# Shaping a minibinder against a glutaredoxin domain

A cysteine, in a loop just ahead of a helix, marked the binding site on the target, a glutaredoxin domain-containing protein from Spirochaetota. No binding was measured: all structures and outcomes here came from a computational model.

Target sequence: MLKKHERYNMFESIQWLEKEGRGNPAGLTLLTLSTCGFCKSARRYLEERGLAFRYLELNTISPEDKTAIKEEFRAKFERRPSFPTLIIEENRFLVGFNKEQWDEEIFPDNA

Starting binder, 71 residues: QYDIIRIPSDDRDLTYNLAANLRQFGGFEGIEEYEQVLSEDGTEIVIRFRNKNGARERVEEFIRDFIDFFQ

In silico complex, binder last:
Amino acid sequence: MLKKHERYNMFESIQWLEKEGRGNPAGLTLLTLSTCGFCKSARRYLEERGLAFRYLELNTISPEDKTAIKEEFRAKFERRPSFPTLIIEENRFLVGFNKEQWDEEIFPDNA
Amino acid sequence: QYDIIRIPSDDRDLTYNLAANLRQFGGFEGIEEYEQVLSEDGTEIVIRFRNKNGARERVEEFIRDFIDFFQ
């Protein structure tokens, strides 16, 4: 907890929906669209495993917030996001939901 | 009866990424016989499927939301 604020600085002006669980919600940032079925599967995956995370349905937020998210993602990763996108520890990301890939990337010690 | 959706675009990066996302509908409940073609020059996606439970509206809404955000 003492270094939480210093570890995560992406999207500081954005109000995210947060789910309680293990870890810091800013460590798992999920970009979704409300019309995306695989995005719902991705969210359920995180919830069922009791992980803290934050998310938004980007088609439902203000144009200013959409622009800010797009610009920060591109500045960090040099790509435009697709859906779903899971940003992990602000240093890498996964595109699409694949349970086996997510199991390995999020829980590598259980492999 | 088939539903056909044509998605023209002059943004090849958008076209490529949208086409990849649309393939997820091939396993979607209510969509059968899903086929997808991306033109050689990356300027148009054509999808064709049999629609059983009003799934076309969901596909069209996804396309609109994707394009709006991606641009």
């Amino acid at each position: 907890m003492l270094k939480k604020h210093e570890r995560y600085n992406m999207f500081e002006s954005i109000q995210w929906l947060e789910k309680e669980g293990r870890g810091n919600p800013a460590g798992l940032t999920l970009l979704t669209l409300s019309t995306c079925g695989f995005c719902k599967s991705a969210r359920r995956y995180l919830e069922e495993r009791g992980l803290a995370f934050r998310y938004l349905e980007l088609n439902t937020i203000s144009p200013e917030d959409k622009t800010a998210i797009k610009e920060e993602f591109r500045a960090k990763f040099e790509r435009r996001p697709s859906f779903p996108t899971l940003i992990i520890e602000e240093n890498r990301f996964l595109v699409g939901f694949n349970k086996e890939q997510w199991d390995e990337e999020i829980f590598p010690d259980n492999a | 009866q088939y539903d056909i959706i044509r998605i023209p675009s002059d943004d090849r990066d958008l076209t490529y990424n949208l086409a990849a996302n649309l393939r997820q509908f091939g396993g979607f409940e209510g969509i059968e016989e899903y086929e997808q073609v991306l033109s050689e020059d990356g300027t148009e996606i054509v999808i064709r499927f049999r629609n059983k439970n009003g799934a076309r509206e969901r596909v069209e809404e996804f396309i609109r939301d994707f394009i709006d955000f991606f641009q």

The binder's second helix laid Phe62 against that cysteine, target Cys36, and Phe66 and Phe69 against target Phe83. Its first helix reached target Phe38, Arg80 and Ser82. Each design made replacements in the incumbent, the best binder so far, and was compared with it.

## Glutamine 24 to threonine, arginine 58 to histidine, phenylalanine 69 to aspartate

Predicted binding was much weaker. Binder Phe69 had nestled among target Leu58, Lys66, Lys70, Pro81 and Phe83, and the variant could not be placed reliably. Burying a carboxylate among those hydrocarbon groups would probably be costly, although the other replacements may have contributed.

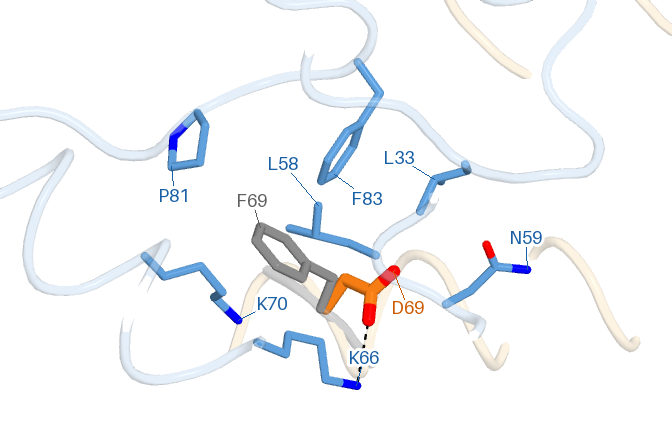
Phenylalanine 69 (old, gray) to aspartate (new, orange), with target residues in blue, including Leu58, Pro81 and Phe83. Here and below, any dashes link polar atoms that lie close in one sampled model; the text goes by what most predictions agree on, which may be fewer bonds.

## Glutamine 24 to valine, aspartate 68 to glutamate, phenylalanine 69 to leucine

These replacements were predicted to impair binding. Binder Gln24 had rested on target Phe38, and binder Asp68 had formed a salt bridge with target Lys66. Glutamate kept the charge and leucine stayed hydrophobic, yet no dependable complex emerged, suggesting that shape and reach also mattered.

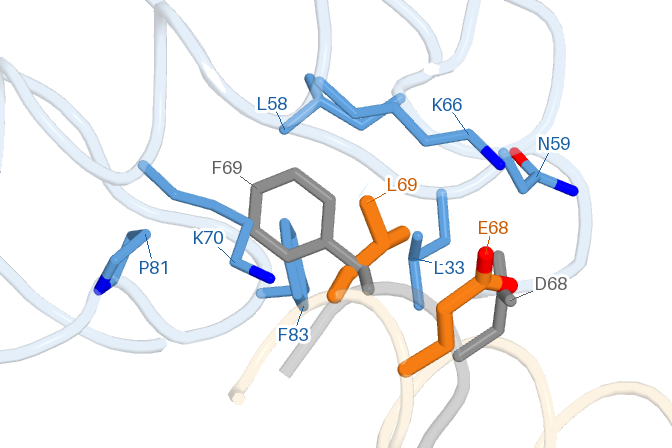
Phenylalanine 69 to leucine and aspartate 68 to glutamate, near target Leu58, Lys66 and Phe83.

## Glutamate 61 to arginine, phenylalanine 62 to tryptophan, phenylalanine 69 to tryptophan

By the model, this design was less likely to bind. Binder Phe62 had covered target Leu33, Thr35 and Cys36, with binder Glu61 against the same threonine. The larger rings may have fitted poorly, but the new arrangement was uncertain and the charge reversal was another possible cause.

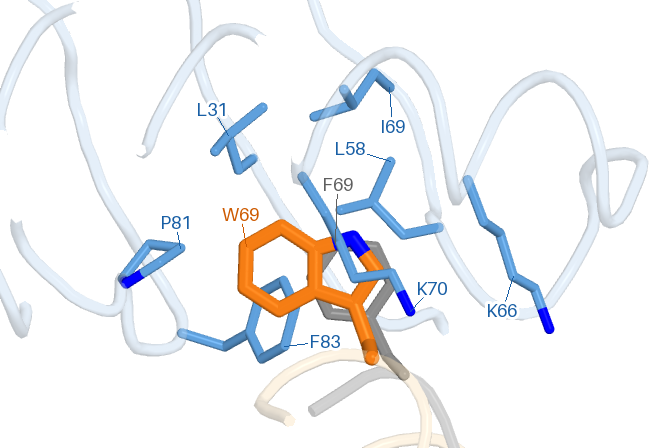
Phenylalanine 69 to tryptophan, with target Leu31, Leu58, Ile69 and Phe83.

## Asparagine 21 to alanine

This replacement was predicted to improve binding, and the design became the incumbent. Binder Asn21 had hydrogen-bonded to target Ser82, whereas alanine only grazed target Ser82 and Phe83. A polar group must shed water to enter an interface, and this hydrogen bond perhaps failed to repay that cost. Alanine also favors helices, so it may have steadied the first one.

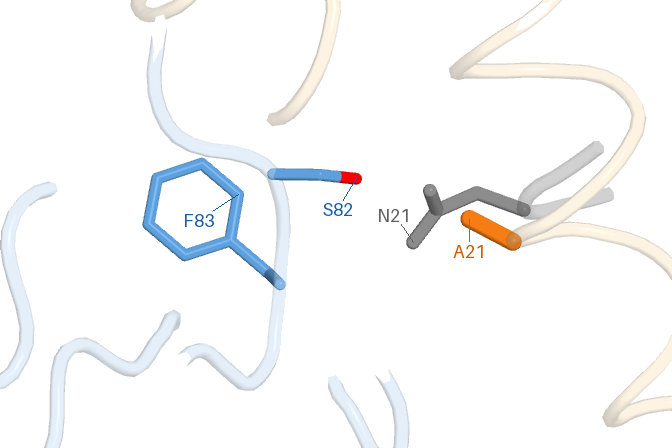
Asparagine 21 to alanine, beside target Ser82 and Phe83.

## Leucine 14 to lysine

Predicted binding became far weaker. Both side chains made only glancing contact with target Arg80, but lysine brought a like charge near it, so repulsion was plausible. Binder Phe70 lost its backbone hydrogen bond to that arginine and binder Phe69 left target Pro81, although binder Phe25 gained contact with target Phe38.

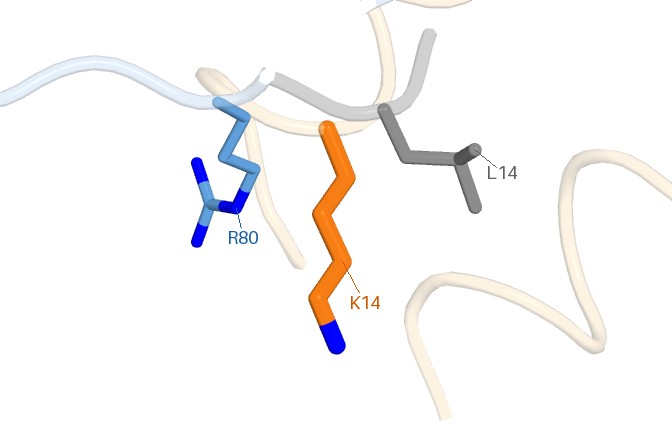
Leucine 14 to lysine, near target Arg80.

## Phenylalanine 28 to tyrosine, phenylalanine 62 to aspartate, aspartate 65 to glutamine

The model judged this design much less likely to bind and found no convincing placement for it. Binder Phe28 had lain on target Gly37 and Phe38, while binder Asp65 had hydrogen-bonded to target Thr35 and Asn59. Disturbing those bonds, or trading the ring over target Cys36 for a charge, could have been responsible.

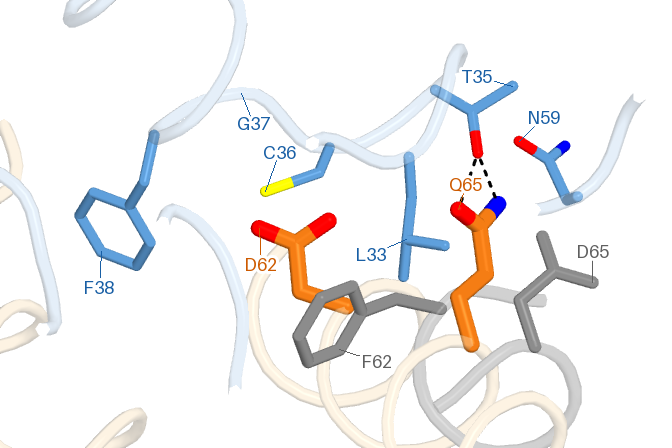
Aspartate 65 to glutamine and phenylalanine 62 to aspartate, with target Thr35, Cys36 and Asn59.

## Phenylalanine 66 to alanine, phenylalanine 69 to leucine, phenylalanine 70 to glutamate

Together, these were predicted to impair binding severely. The binder's three rings had covered the target loop from Arg80 to Phe83, and without them its position was unresolved. The loss of so much nonpolar surface was the likely cause, though no ring's share could be separated.

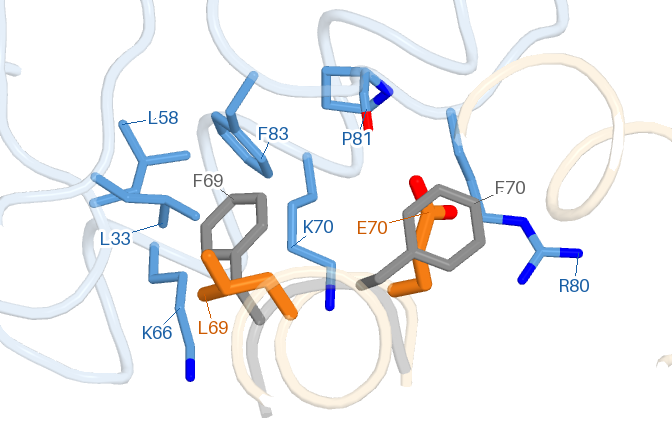
Phenylalanine 69 to leucine and phenylalanine 70 to glutamate, with target Arg80, Pro81 and Phe83.

## Aspartate 11 to leucine, leucine 14 to isoleucine, alanine 21 to phenylalanine

Weaker predicted binding followed. The salt bridge from binder Asp11 to target Arg80 vanished, and neither Leu11 nor Ile14 kept a steady hold on the target. Binder Phe21 reached target Ser82 and Val95, but the binder shifted, and its Phe69 left target Pro81. The added bulk may have bought new contacts at the expense of established ones.

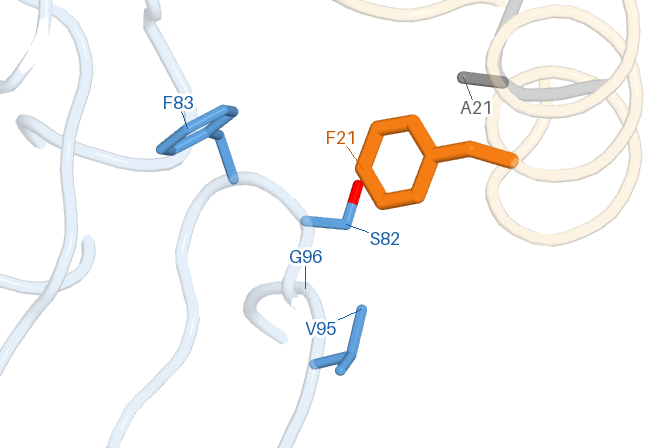
Alanine 21 to phenylalanine near target Ser82 and Val95, with the old binder laid onto the new pose.

## Alanine 21 to asparagine, isoleucine 45 to leucine, phenylalanine 62 to tyrosine

This combination had much weaker predicted binding. Binder Asn21 hydrogen-bonded to target Ser82 and the Phe83 backbone, binder Tyr62 kept phenylalanine's partners, and position 45 stayed off the interface. Meanwhile, binder Phe70 lost its backbone bond to target Arg80. Undoing the favorable alanine probably explained part of the decline.

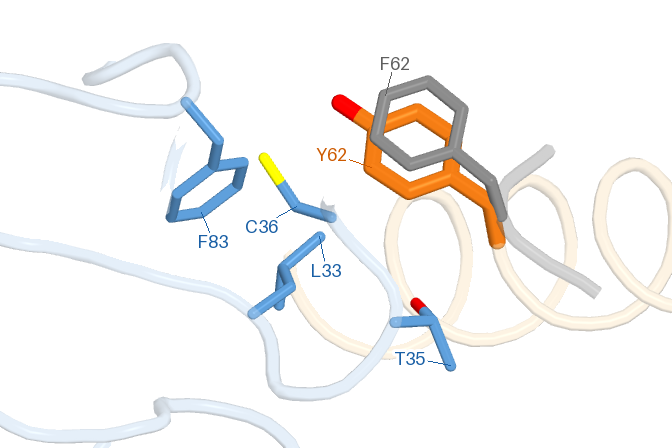
Phenylalanine 62 to tyrosine, beside target Leu33, Thr35 and Cys36.

## Asparagine 17 to threonine, glutamine 24 to leucine, phenylalanine 62 to asparagine

Binding became far less likely, by the model, and no trustworthy geometry resulted. Binder Asn17 had only brushed target Ser82, whereas binder Gln24 and Phe62 had sat firmly on target Phe38 and the cysteine loop, respectively. A small polar asparagine was presumably a poor substitute for the ring, though it was not tested alone.

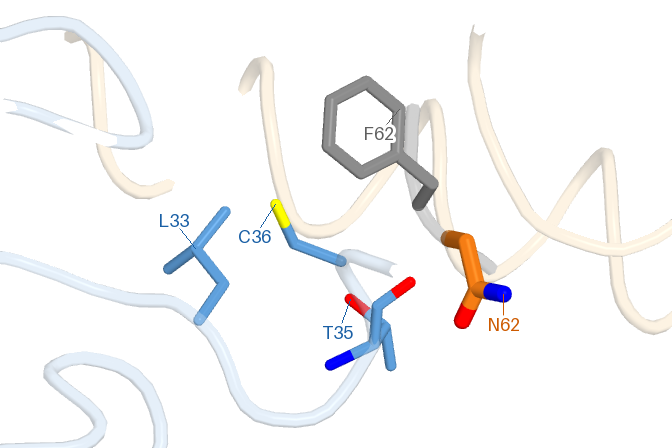
Phenylalanine 62 to asparagine near target Leu33, Thr35 and Cys36, with the variant laid onto the incumbent's pose.

## Aspartate 13 to serine, glutamine 24 to tyrosine, glutamate 61 to arginine

The model predicted that these replacements would impair binding. Binder Tyr24 and Arg61 retained their predecessors' contacts with target Phe38 and Thr35. The clearest difference was at binder position 13, where serine gave up the salt bridge to target Arg80, suggesting that a negative charge was useful there.

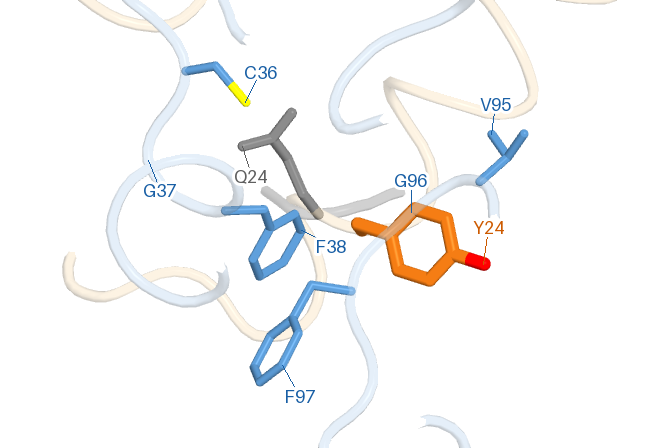
Glutamine 24 to tyrosine, with target Phe38, Gly96 and Phe97.

## Aspartate 13 to glutamate, phenylalanine 28 to tyrosine, phenylalanine 70 to methionine

Predicted binding was much stronger, and all three replacements joined Ala21 in the incumbent. Binder Glu13 kept the salt bridge to target Arg80, bonded to its backbone, and added a salt bridge to target Arg74 and contact with Arg79. Its extra methylene plausibly supplied the reach.

Binder Tyr28 lay against target Phe38, Ser41 and Phe97, while the flexible binder Met70 kept the old ring's contacts and added target Ser82. Binder Gln24 also gained contact with target Gly96 and Phe97, including a hydrogen bond to the latter's backbone. The credit belonged to the set as a whole.

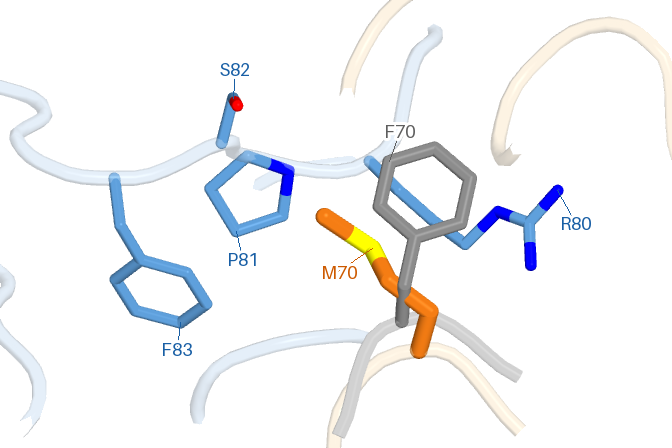
Phenylalanine 70 to methionine, along target Arg80, Pro81, Ser82 and Phe83.

## Asparagine 17 to phenylalanine

This single replacement was predicted to impair binding greatly. The ring met target Ser82 just as asparagine had, but binder Glu13 lost its links to target Arg74, Arg79 and the Arg80 backbone. Positions 13 and 17 lay about one helical turn apart, so the larger side chain may have displaced its neighbor.

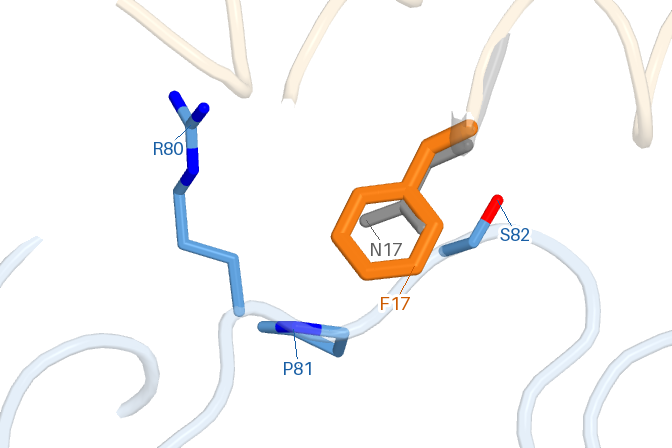
Asparagine 17 to phenylalanine, near target Arg80, Pro81 and Ser82.

## Aspartate 11 to alanine, tyrosine 28 to phenylalanine, phenylalanine 66 to tyrosine

The design was much less likely to bind, by the model. Binder Ala11 could not pair with target Arg80, binder Phe28 made no lasting contact, and binder Glu13 lost its added interactions. Binder Tyr66 gained a hydrogen bond to target Ser82, which apparently did not compensate.

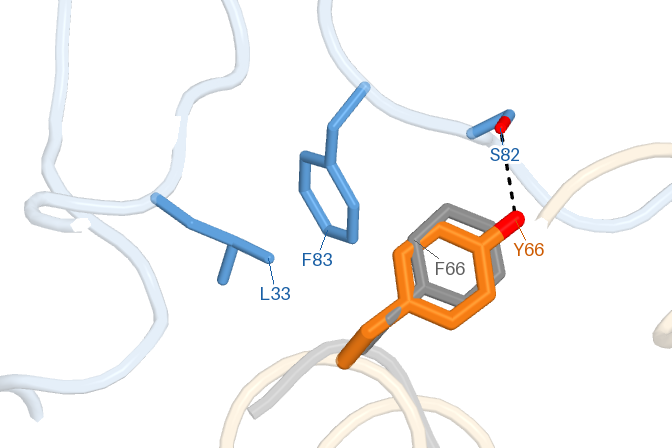
Phenylalanine 66 to tyrosine, with target Leu33, Ser82 and Phe83.

## Glutamate 13 to serine, phenylalanine 66 to asparagine, methionine 70 to leucine

Predicted binding weakened sharply, and the binder's placement was left in doubt. The design removed both an acid facing target Arg80 and the ring spanning target Leu33, Ser82 and Phe83. Either loss could have mattered, and the effect of leucine remained unknown.

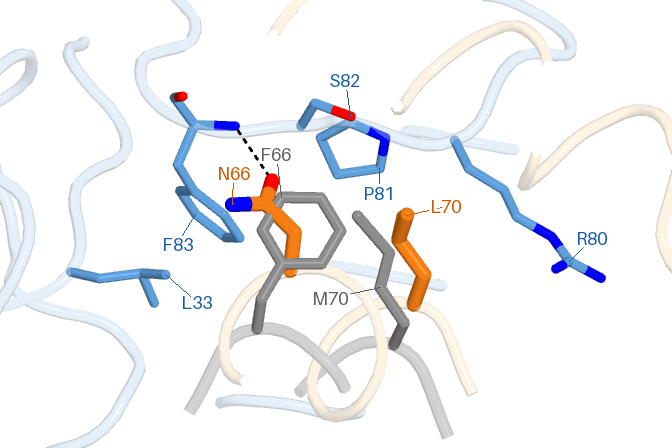
Methionine 70 to leucine and phenylalanine 66 to asparagine, near target Leu33, Arg80 and Phe83.

## Aspartate 11 to leucine, tyrosine 28 to glutamate, phenylalanine 62 to methionine

Here the model predicted far weaker binding, without settling on a reliable complex. In the incumbent, binder Tyr28 and Phe62 both leaned on target Phe38, and binder Asp11 paired with target Arg80. Removing both rings and that acid probably loosened two regions of the interface at once.

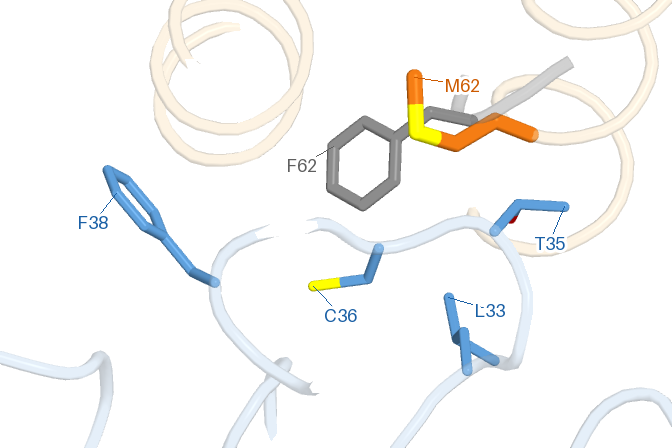
Phenylalanine 62 to methionine, with target Leu33, Thr35, Cys36 and Phe38.

## Tyrosine 28 to isoleucine

Isoleucine was predicted to impair binding. It kept none of tyrosine's contacts with target Phe38, Ser41 and Phe97, and binder Gln24 let go of target Gly96 and Phe97. Hydrophobicity alone seemed insufficient, perhaps because the shorter, branched side chain could not span the gap.

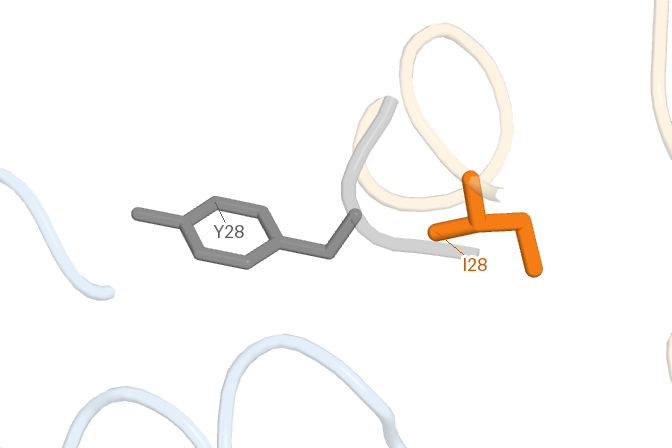
Tyrosine 28 to isoleucine, with the old binder laid onto the new pose and no target residue close enough to draw.

## Glutamate 13 to phenylalanine, asparagine 17 to proline, phenylalanine 69 to lysine

By the model, binding was far less likely. The predicted complex was too uncertain to interpret, but each replacement carried a plausible cost. Phenylalanine removed a charge partner of target Arg80, proline could distort the binder's first helix, and lysine put a positive charge where a ring had lain against target Lys66 and Lys70.

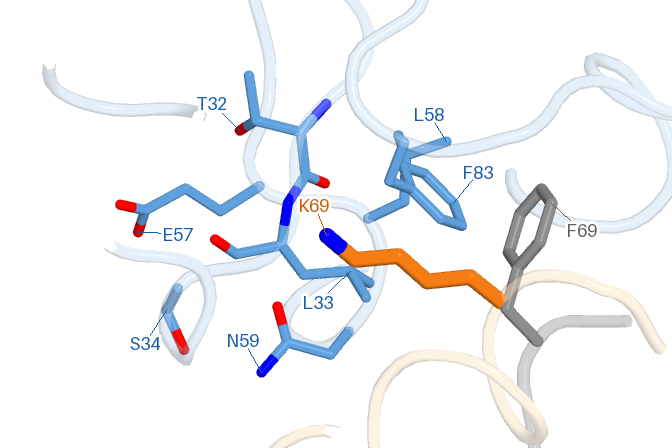
Phenylalanine 69 to lysine near target Leu33, Leu58 and Phe83, with the variant laid onto the incumbent's pose.

## Phenylalanine 25 to glutamine, glycine 26 to isoleucine, asparagine 51 to aspartate

Stronger predicted binding made this design the incumbent. Binder Gln25 kept the contact with target Phe38 and added hydrogen bonds to the backbone of target Thr35 and Gly37, which a phenyl ring could not provide. Binder positions 26 and 51 had no steady target contact before or after, but may have acted through the fold. The gain came even though binder Glu13 lost target Arg74, and binder Phe66 and Met70 lost target Ser82.

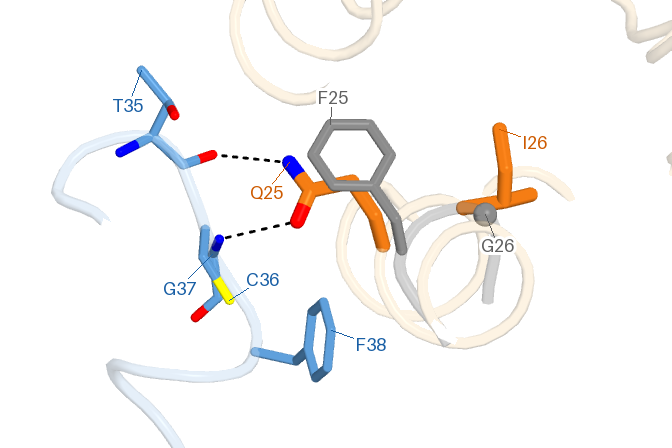
Phenylalanine 25 to glutamine and glycine 26 to isoleucine, with target Thr35, Gly37 and Phe38.

## The resulting binder

That last design was the best overall, with much stronger predicted binding than the start. It carried forward Glu13, Ala21, Gln25, Ile26, Tyr28, Asp51 and Met70.

Final sequence: QYDIIRIPSDDRELTYNLAAALRQQIGYEGIEEYEQVLSEDGTEIVIRFRDKNGARERVEEFIRDFIDFMQ

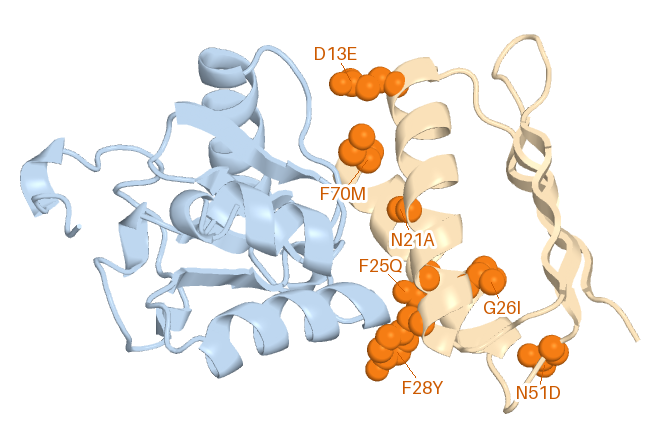
The whole final complex, with the target pale blue, the binder pale orange and side chains that differ from the start as orange spheres.

## What the predictions favored

On the binder's second helix, the predictions favored a nonpolar face: Phe62 over target Leu33 and Cys36, Phe66 on target Phe83, and Phe69 among target Leu58, Pro81 and Phe83. Every design replacing one of these rings fared worse, though always alongside other replacements. Around them, binder Asp65 hydrogen-bonded to target Thr35 and Asn59, binder Asp68 paired with target Lys66, and binder Met70 lay along target Arg80.

That arginine was best served by acids at binder positions 11 and 13. Along the first helix, the model preferred a small alanine at 21, glutamines at 24 and 25 that could bond to the target's backbone, and tyrosine at 28 against target Phe38.

The predictions argued against lysine at binder position 14, bulky rings at 17 or 21, nonaromatic side chains at 28, and charged or small polar substitutes for the three central phenylalanines.